Client: My target is an ArsR family transcriptional regulator from Actinomycetes: MSISDPLDCCTPLAREPMSAESADQVVPMLKALADPVRLRLMSMVLSRVGAEACACELLPAFDLSQPTISHHLKVLHEAGLLDRDKRGVWVYFSARPEAIAALGTLFDASLAPA

The starting design is an 86-residue minibinder: GKREKYEKVAERLSKKLQDEVLEIFDKYGEKALEQMTDKQVENDIEYLESLEDEKEIADMFDAWLEEFGSKEDIEKFEKLMKEELQ

A model of the two together, with the target as the first chain:
Amino acid sequence: MSISDPLDCCTPLAREPMSAESADQVVPMLKALADPVRLRLMSMVLSRVGAEACACELLPAFDLSQPTISHHLKVLHEAGLLDRDKRGVWVYFSARPEAIAALGTLFDASLAPA
Amino acid sequence: GKREKYEKVAERLSKKLQDEVLEIFDKYGEKALEQMTDKQVENDIEYLESLEDEKEIADMFDAWLEEFGSKEDIEKFEKLMKEELQ
Repeated sequence: MSISDPLDCCTPLAREPMSAESADQVVPMLKALADPVRLRLMSMVLSRVGAEACACELLPAFDLSQPTISHHLKVLHEAGLLDRDKRGVWVYFSARPEAIAALGTLFDASLAPA
Repeated sequence: GKREKYEKVAERLSKKLQDEVLEIFDKYGEKALEQMTDKQVENDIEYLESLEDEKEIADMFDAWLEEFGSKEDIEKFEKLMKEELQ
């Protein structure tokens, strides 16, 4: 499975019963977001200009060590919520818009069938 | 001290992984911990203690290696994680 595959998991839950395969695709993203620090990190990245940040820019918001912040960002990256890009000595994380859109669509009850 | 707090958490790992964490602390622990405030250590430990899954704990120690360790040390630890946590 390619790490860059399109997210095809995510028709709205209200539209039809979710397949086992789609659930397996979605659950890692939900588990990654089910932590207050990771949810805040995701929000901070998404709300920045360009929807990206380095760990150095995120660290001051938390009383956590840099390895712990890096761990949280790695969890989000491995779940498919962030892309990672090394720019010289800094590592930048950017929000993957397709992943965010997929989660928004998944929970959109207004798209239920009639 | 600070190192002992992390070593206590490492006791929740398999013996092979725990032993490797201790080797890493022998190589890098003093310098790494001197860069950290007591508050940061307290919060790190609180987070680590909240984890229930051995893989999550091991991933946190892997993050330590990625910040401080050599490429060789990182590869060794990650290989051991794959063998122990399949």

Where do they meet?

Consultant: Mainly along the target's loop from Asp63 to Ser65 and the following helix, which presents Gln66, Pro67, Thr68, Ser70, His71, His72 and Lys74. Target Arg38 lies nearby. The binder faces this site chiefly with its third and fourth helices. All structures and binding effects here are computed predictions, not experimental findings.

Client: With the starting design as the baseline, what does E67Q do?

Consultant: The predicted effect is neutral. In helix 4, binder Gln67 keeps the glutamate's hydrogen bonds to target Gln66 and Ser70 and its packing on Pro67, so the charge seems dispensable.

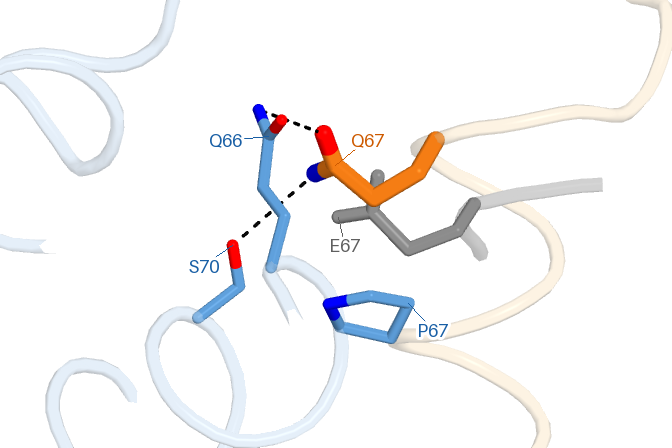
E67Q beside target Gln66, Pro67 and Ser70, with the old side chain gray, the new one orange and target residues blue. In every panel, a dashed line is a polar contact in that particular model; some don't hold up in repeat predictions, and the text doesn't count them.

Client: And K39E, in helix 3?

Consultant: The modelled interaction stays about the same. Binder Lys39 rests against target Asp63 without a salt bridge. Glutamate rests there too, and the like charges appear to be tolerated.

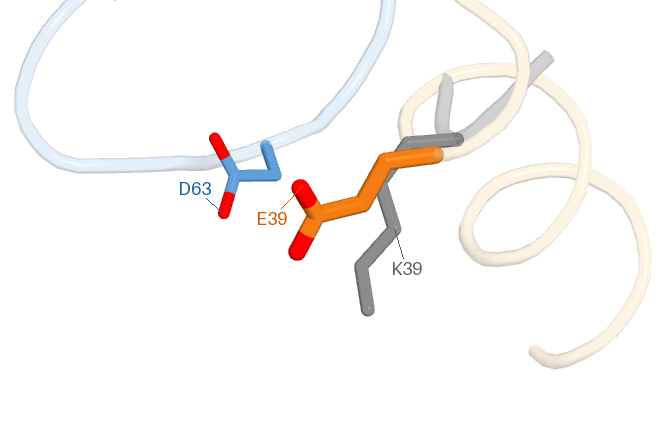
K39E beside target Asp63.

Client: What about Y47R?

Consultant: It is predicted to impair binding. Binder Tyr47, in helix 3, hydrogen-bonds to target Arg38 and His71 and packs against His71 and His72. The mutant has no reliable placement on the target. Arginine probably misses the aromatic packing, and would bring positive charge near Arg38.

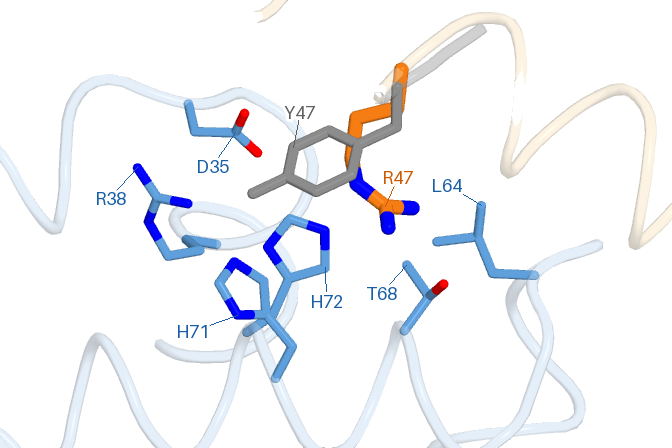
Y47R laid onto the earlier design's pose, with target Arg38, His71 and His72.

Client: How does D44Q fare?

Consultant: It underperforms in silico. Binder Asp44, also in helix 3, hydrogen-bonds to target Thr68 and to both the side chain and backbone of Ser65. Glutamine is longer and uncharged, and leaves the docking uncertain.

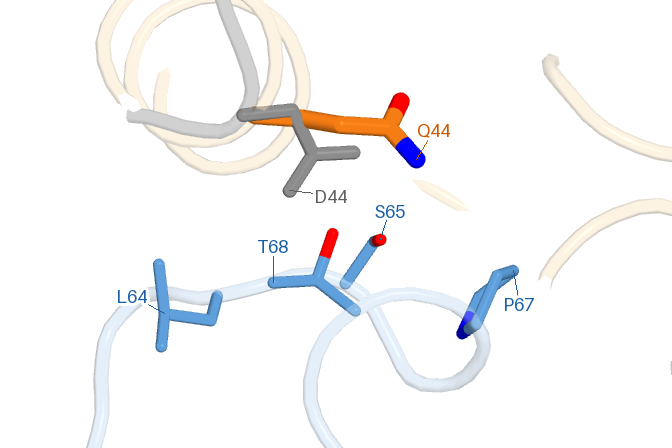
D44Q laid onto the earlier design's pose, with target Ser65 and Thr68.

Client: What happens with E67K?

Consultant: Predicted binding is essentially unchanged. Binder Lys67 loses the hydrogen bond to target Ser70 but keeps the one to Gln66 and still touches Pro67. Binder Asp62 and Glu66 also lose their salt bridges to target Lys74, suggesting that neither is essential.

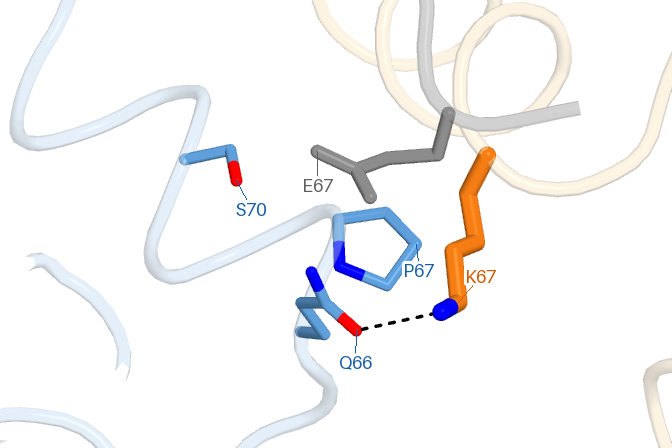
E67K beside target Gln66, Pro67 and Ser70.

Client: And D44N?

Consultant: The modelled interaction gets weaker. Asparagine is nearly aspartate's shape, yet no dependable pose replaces the one bonded to target Ser65 and Thr68. That points to the missing charge.

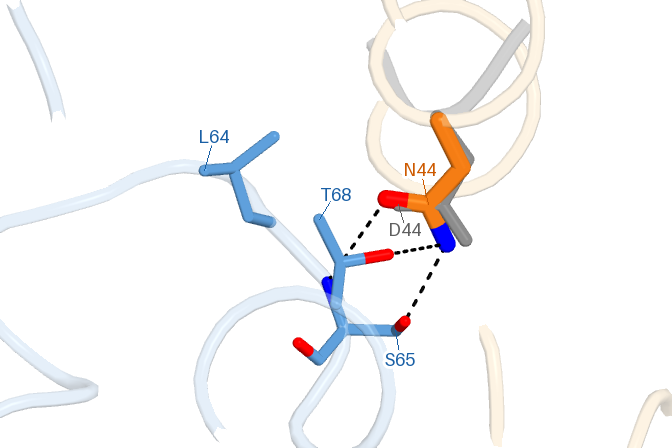
D44N near target Leu64, Ser65 and Thr68.

Client: What does D44S do?

Consultant: The predicted effect is negative. The mutant cannot be placed with confidence, and a short, neutral hydroxyl is probably a poor substitute for a carboxylate spanning target Ser65 and Thr68.

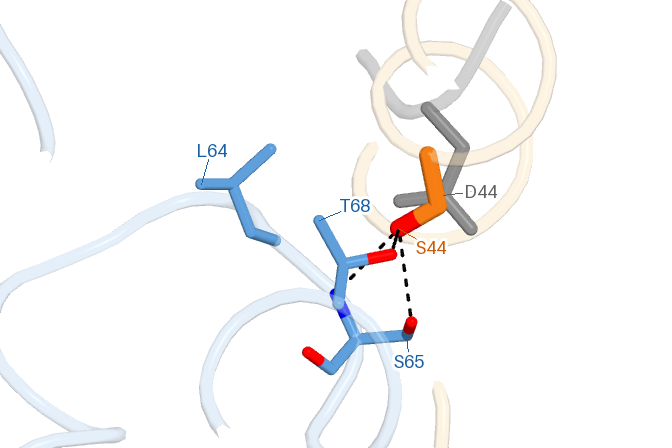
D44S near target Leu64, Ser65 and Thr68.

Client: And D44E?

Consultant: It performs about like the baseline in silico. Glutamate keeps the hydrogen bonds to target Ser65 and Thr68, though the bond to Ser65's backbone goes and binder Gln40 leaves target Leu64. Negative charge seems to matter more than length, plausibly because a carboxylate suits two hydroxyls at the positively polarized start of a helix.

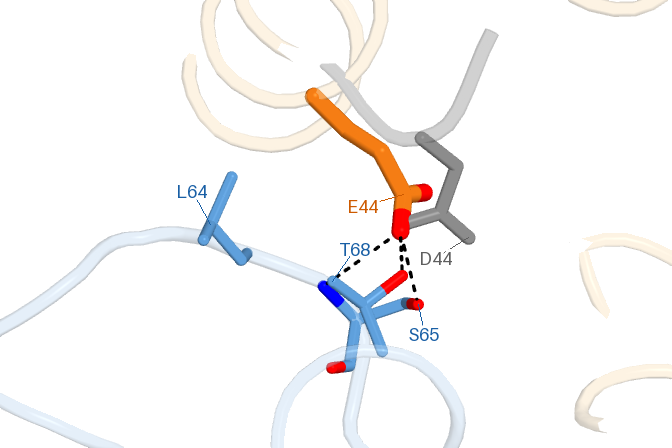
D44E near target Leu64, Ser65 and Thr68.

Client: What about M60W, in helix 4?

Consultant: This mutant is predicted to bind better. Binder Met60 packs against target Thr68 and His71. Tryptophan keeps His71, reaches Pro67 and hydrogen-bonds to Thr68, so its broad ring and NH likely suit this partly polar patch. Binder Asp59 also gains a salt bridge to target Lys74, while binder Tyr47 gains packing on Thr68 and loses its bond to Arg38. The baseline now carries M60W.

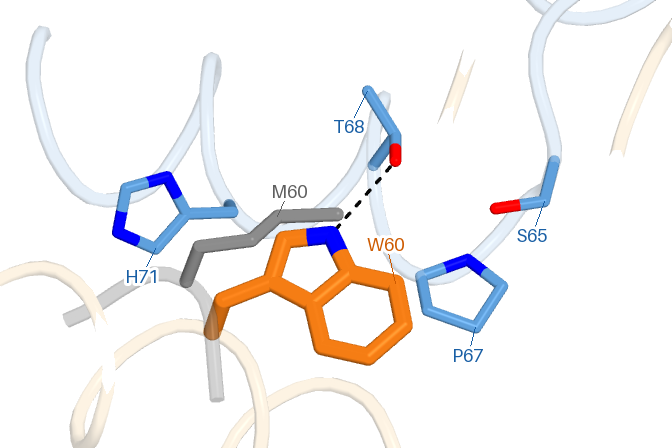
M60W among target Ser65, Pro67, Thr68 and His71.

Client: How does F68M compare with that baseline?

Consultant: The modelled interaction holds roughly level. Binder Phe68, in helix 4, only grazes target Pro67, and methionine makes no lasting contact, so there is apparently little to lose.

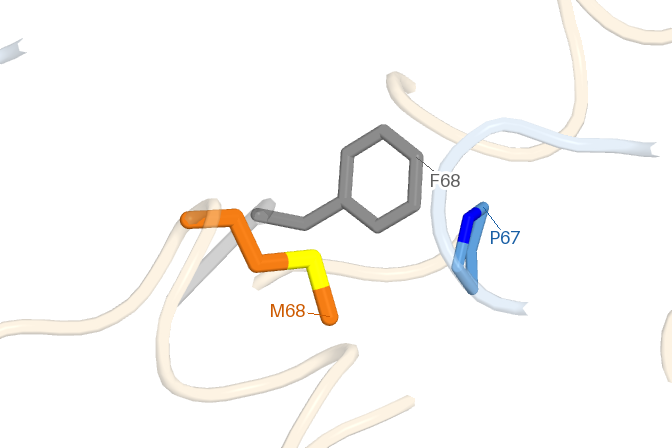
F68M near target Pro67.

Client: And E67D?

Consultant: It is predicted to bind worse. In this baseline, binder Glu67 packs against and hydrogen-bonds to target Gln66, whereas aspartate only brushes Gln66 and Pro67. Since glutamine and lysine are tolerated in the starting design, reach probably counts for more than charge.

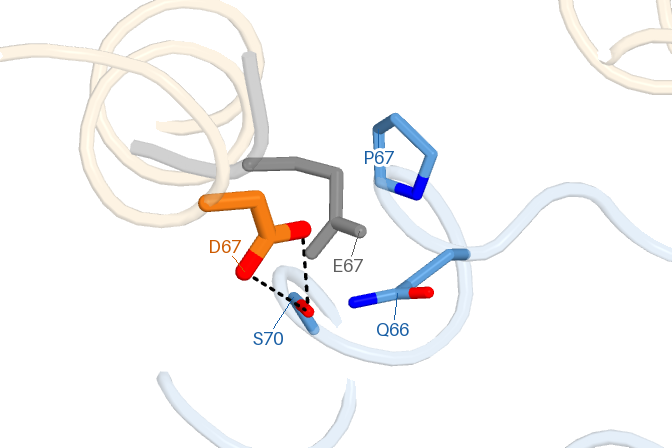
E67D beside target Gln66, Pro67 and Ser70.

Client: What does D62S do?

Consultant: The predicted effect is negligible. Binder Asp62, in helix 4, forms a salt bridge with target Lys74, and serine has no stable contact. Binder Asp59 also pairs with that lysine in the baseline, which may make this bridge redundant.

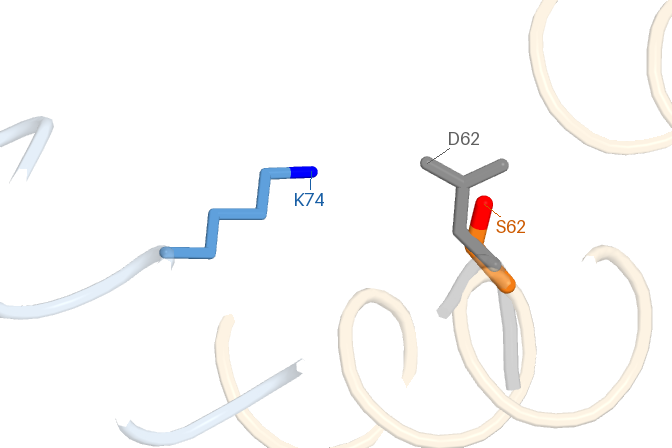
D62S near target Lys74.

Client: And D59T?

Consultant: The modelled interaction gets weaker. Threonine packs on target His71 but gives up Asp59's salt bridge to Lys74. Neither a new bridge from binder Glu66 nor removing a like charge near target Glu78 makes up for it. Position 59 may be the better place from which to engage Lys74.

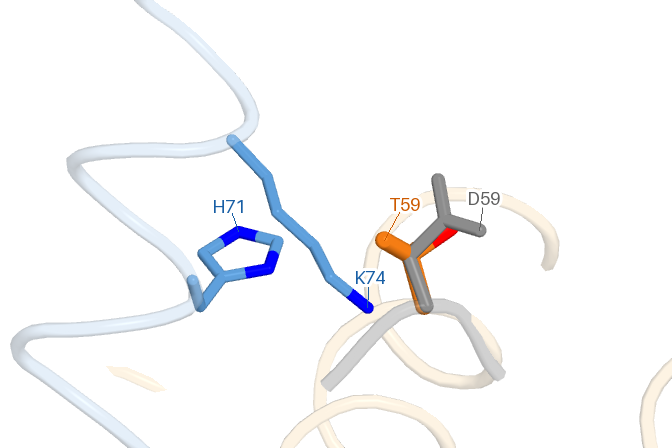
D59T beside target His71 and Lys74.

Client: How about N43Q?

Consultant: Predicted binding hardly moves. In helix 3, binder Asn43 hydrogen-bonds to the backbone of target Asp63 and packs on Leu64. Glutamine keeps only the packing, so that bond seems to contribute little.

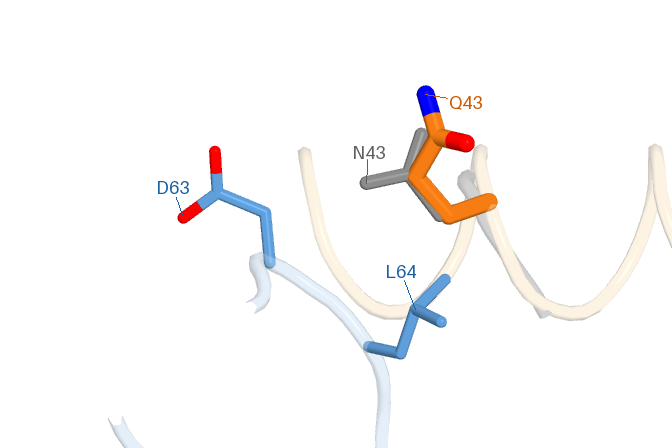
N43Q beside target Asp63 and Leu64.

Client: What does D44Q do with Trp60 present?

Consultant: It underperforms by a wide margin in silico. Binder Asp44 still bonds to target Ser65 and Thr68 in the baseline, and glutamine again leaves no trustworthy pose. The tryptophan apparently cannot compensate for losing the carboxylate.

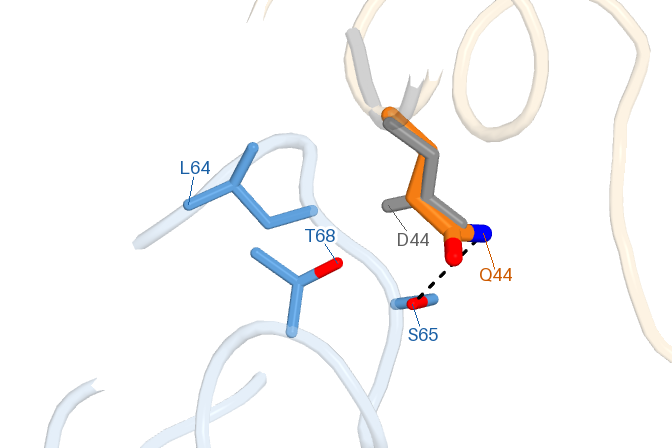
D44Q near target Leu64, Ser65 and Thr68.

Client: And Q40E?

Consultant: The change is predicted to impair binding. Binder Gln40, in helix 3, lightly touches target Asp63, Leu64 and Ser65, and glutamate just skims Leu64. Such faint contacts do not explain the result, though repulsion from Asp63 is possible.

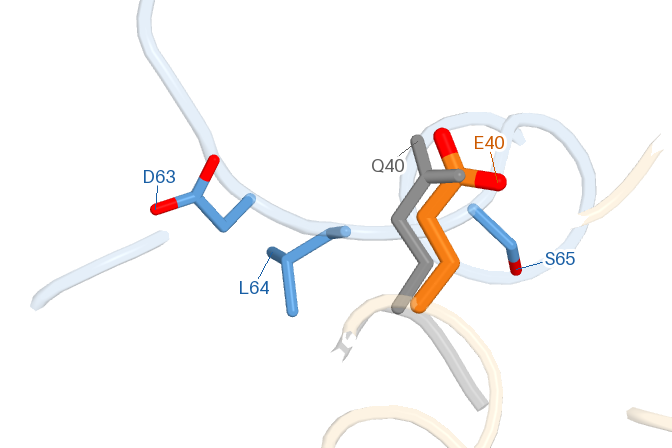
Q40E beside target Asp63, Leu64 and Ser65.

Client: What about A63L?

Consultant: The modelled interaction gets much stronger. Binder Ala63, in helix 4, scarcely reaches target Pro67, Ser70 and His71, while leucine packs against all three, probably filling a gap along the helix. Binder Leu51 and Glu56 also gain contacts with His71, although binder Lys55 comes near the like-charged target Lys74. A63L joins the baseline.

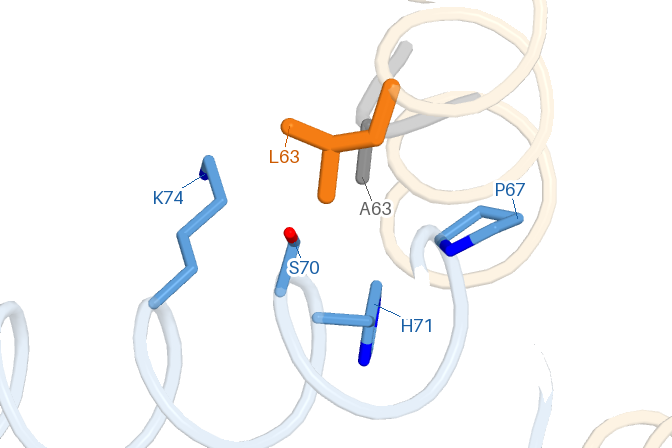
A63L among target Pro67, Ser70, His71 and Lys74.

Client: Which design comes out best overall?

Consultant: The one carrying M60W and A63L, which is predicted to bind far better than the start and has a confidently modelled interface. Its sequence is: GKREKYEKVAERLSKKLQDEVLEIFDKYGEKALEQMTDKQVENDIEYLESLEDEKEIADWFDLWLEEFGSKEDIEKFEKLMKEELQ

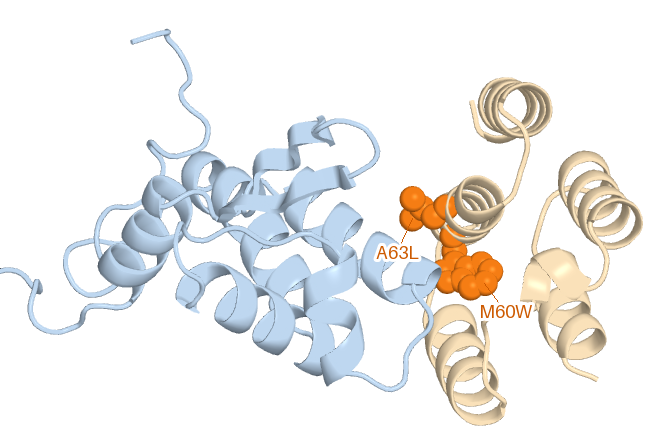
The final complex, with the target pale blue, the binder pale orange and the side chains that differ from the start as orange spheres.

Client: So what does this target want from a binder?

Consultant: The predictions favor a carboxylate at binder position 44, either aspartate or glutamate, facing target Ser65 and Thr68. They favor bulky packing along the target helix from Pro67 to His72, supplied by binder Tyr47, Trp60 and Leu63, with the two aromatics adding hydrogen bonds. They also favor Asp59 opposite target Lys74, and a long polar side chain at binder position 67 to reach target Gln66.

Binder positions 39, 43, 62 and 68 tolerate the single alternatives tried. The predictions argue against a neutral residue at 44, arginine at 47, threonine at 59, the shorter aspartate at 67 and glutamate at 40.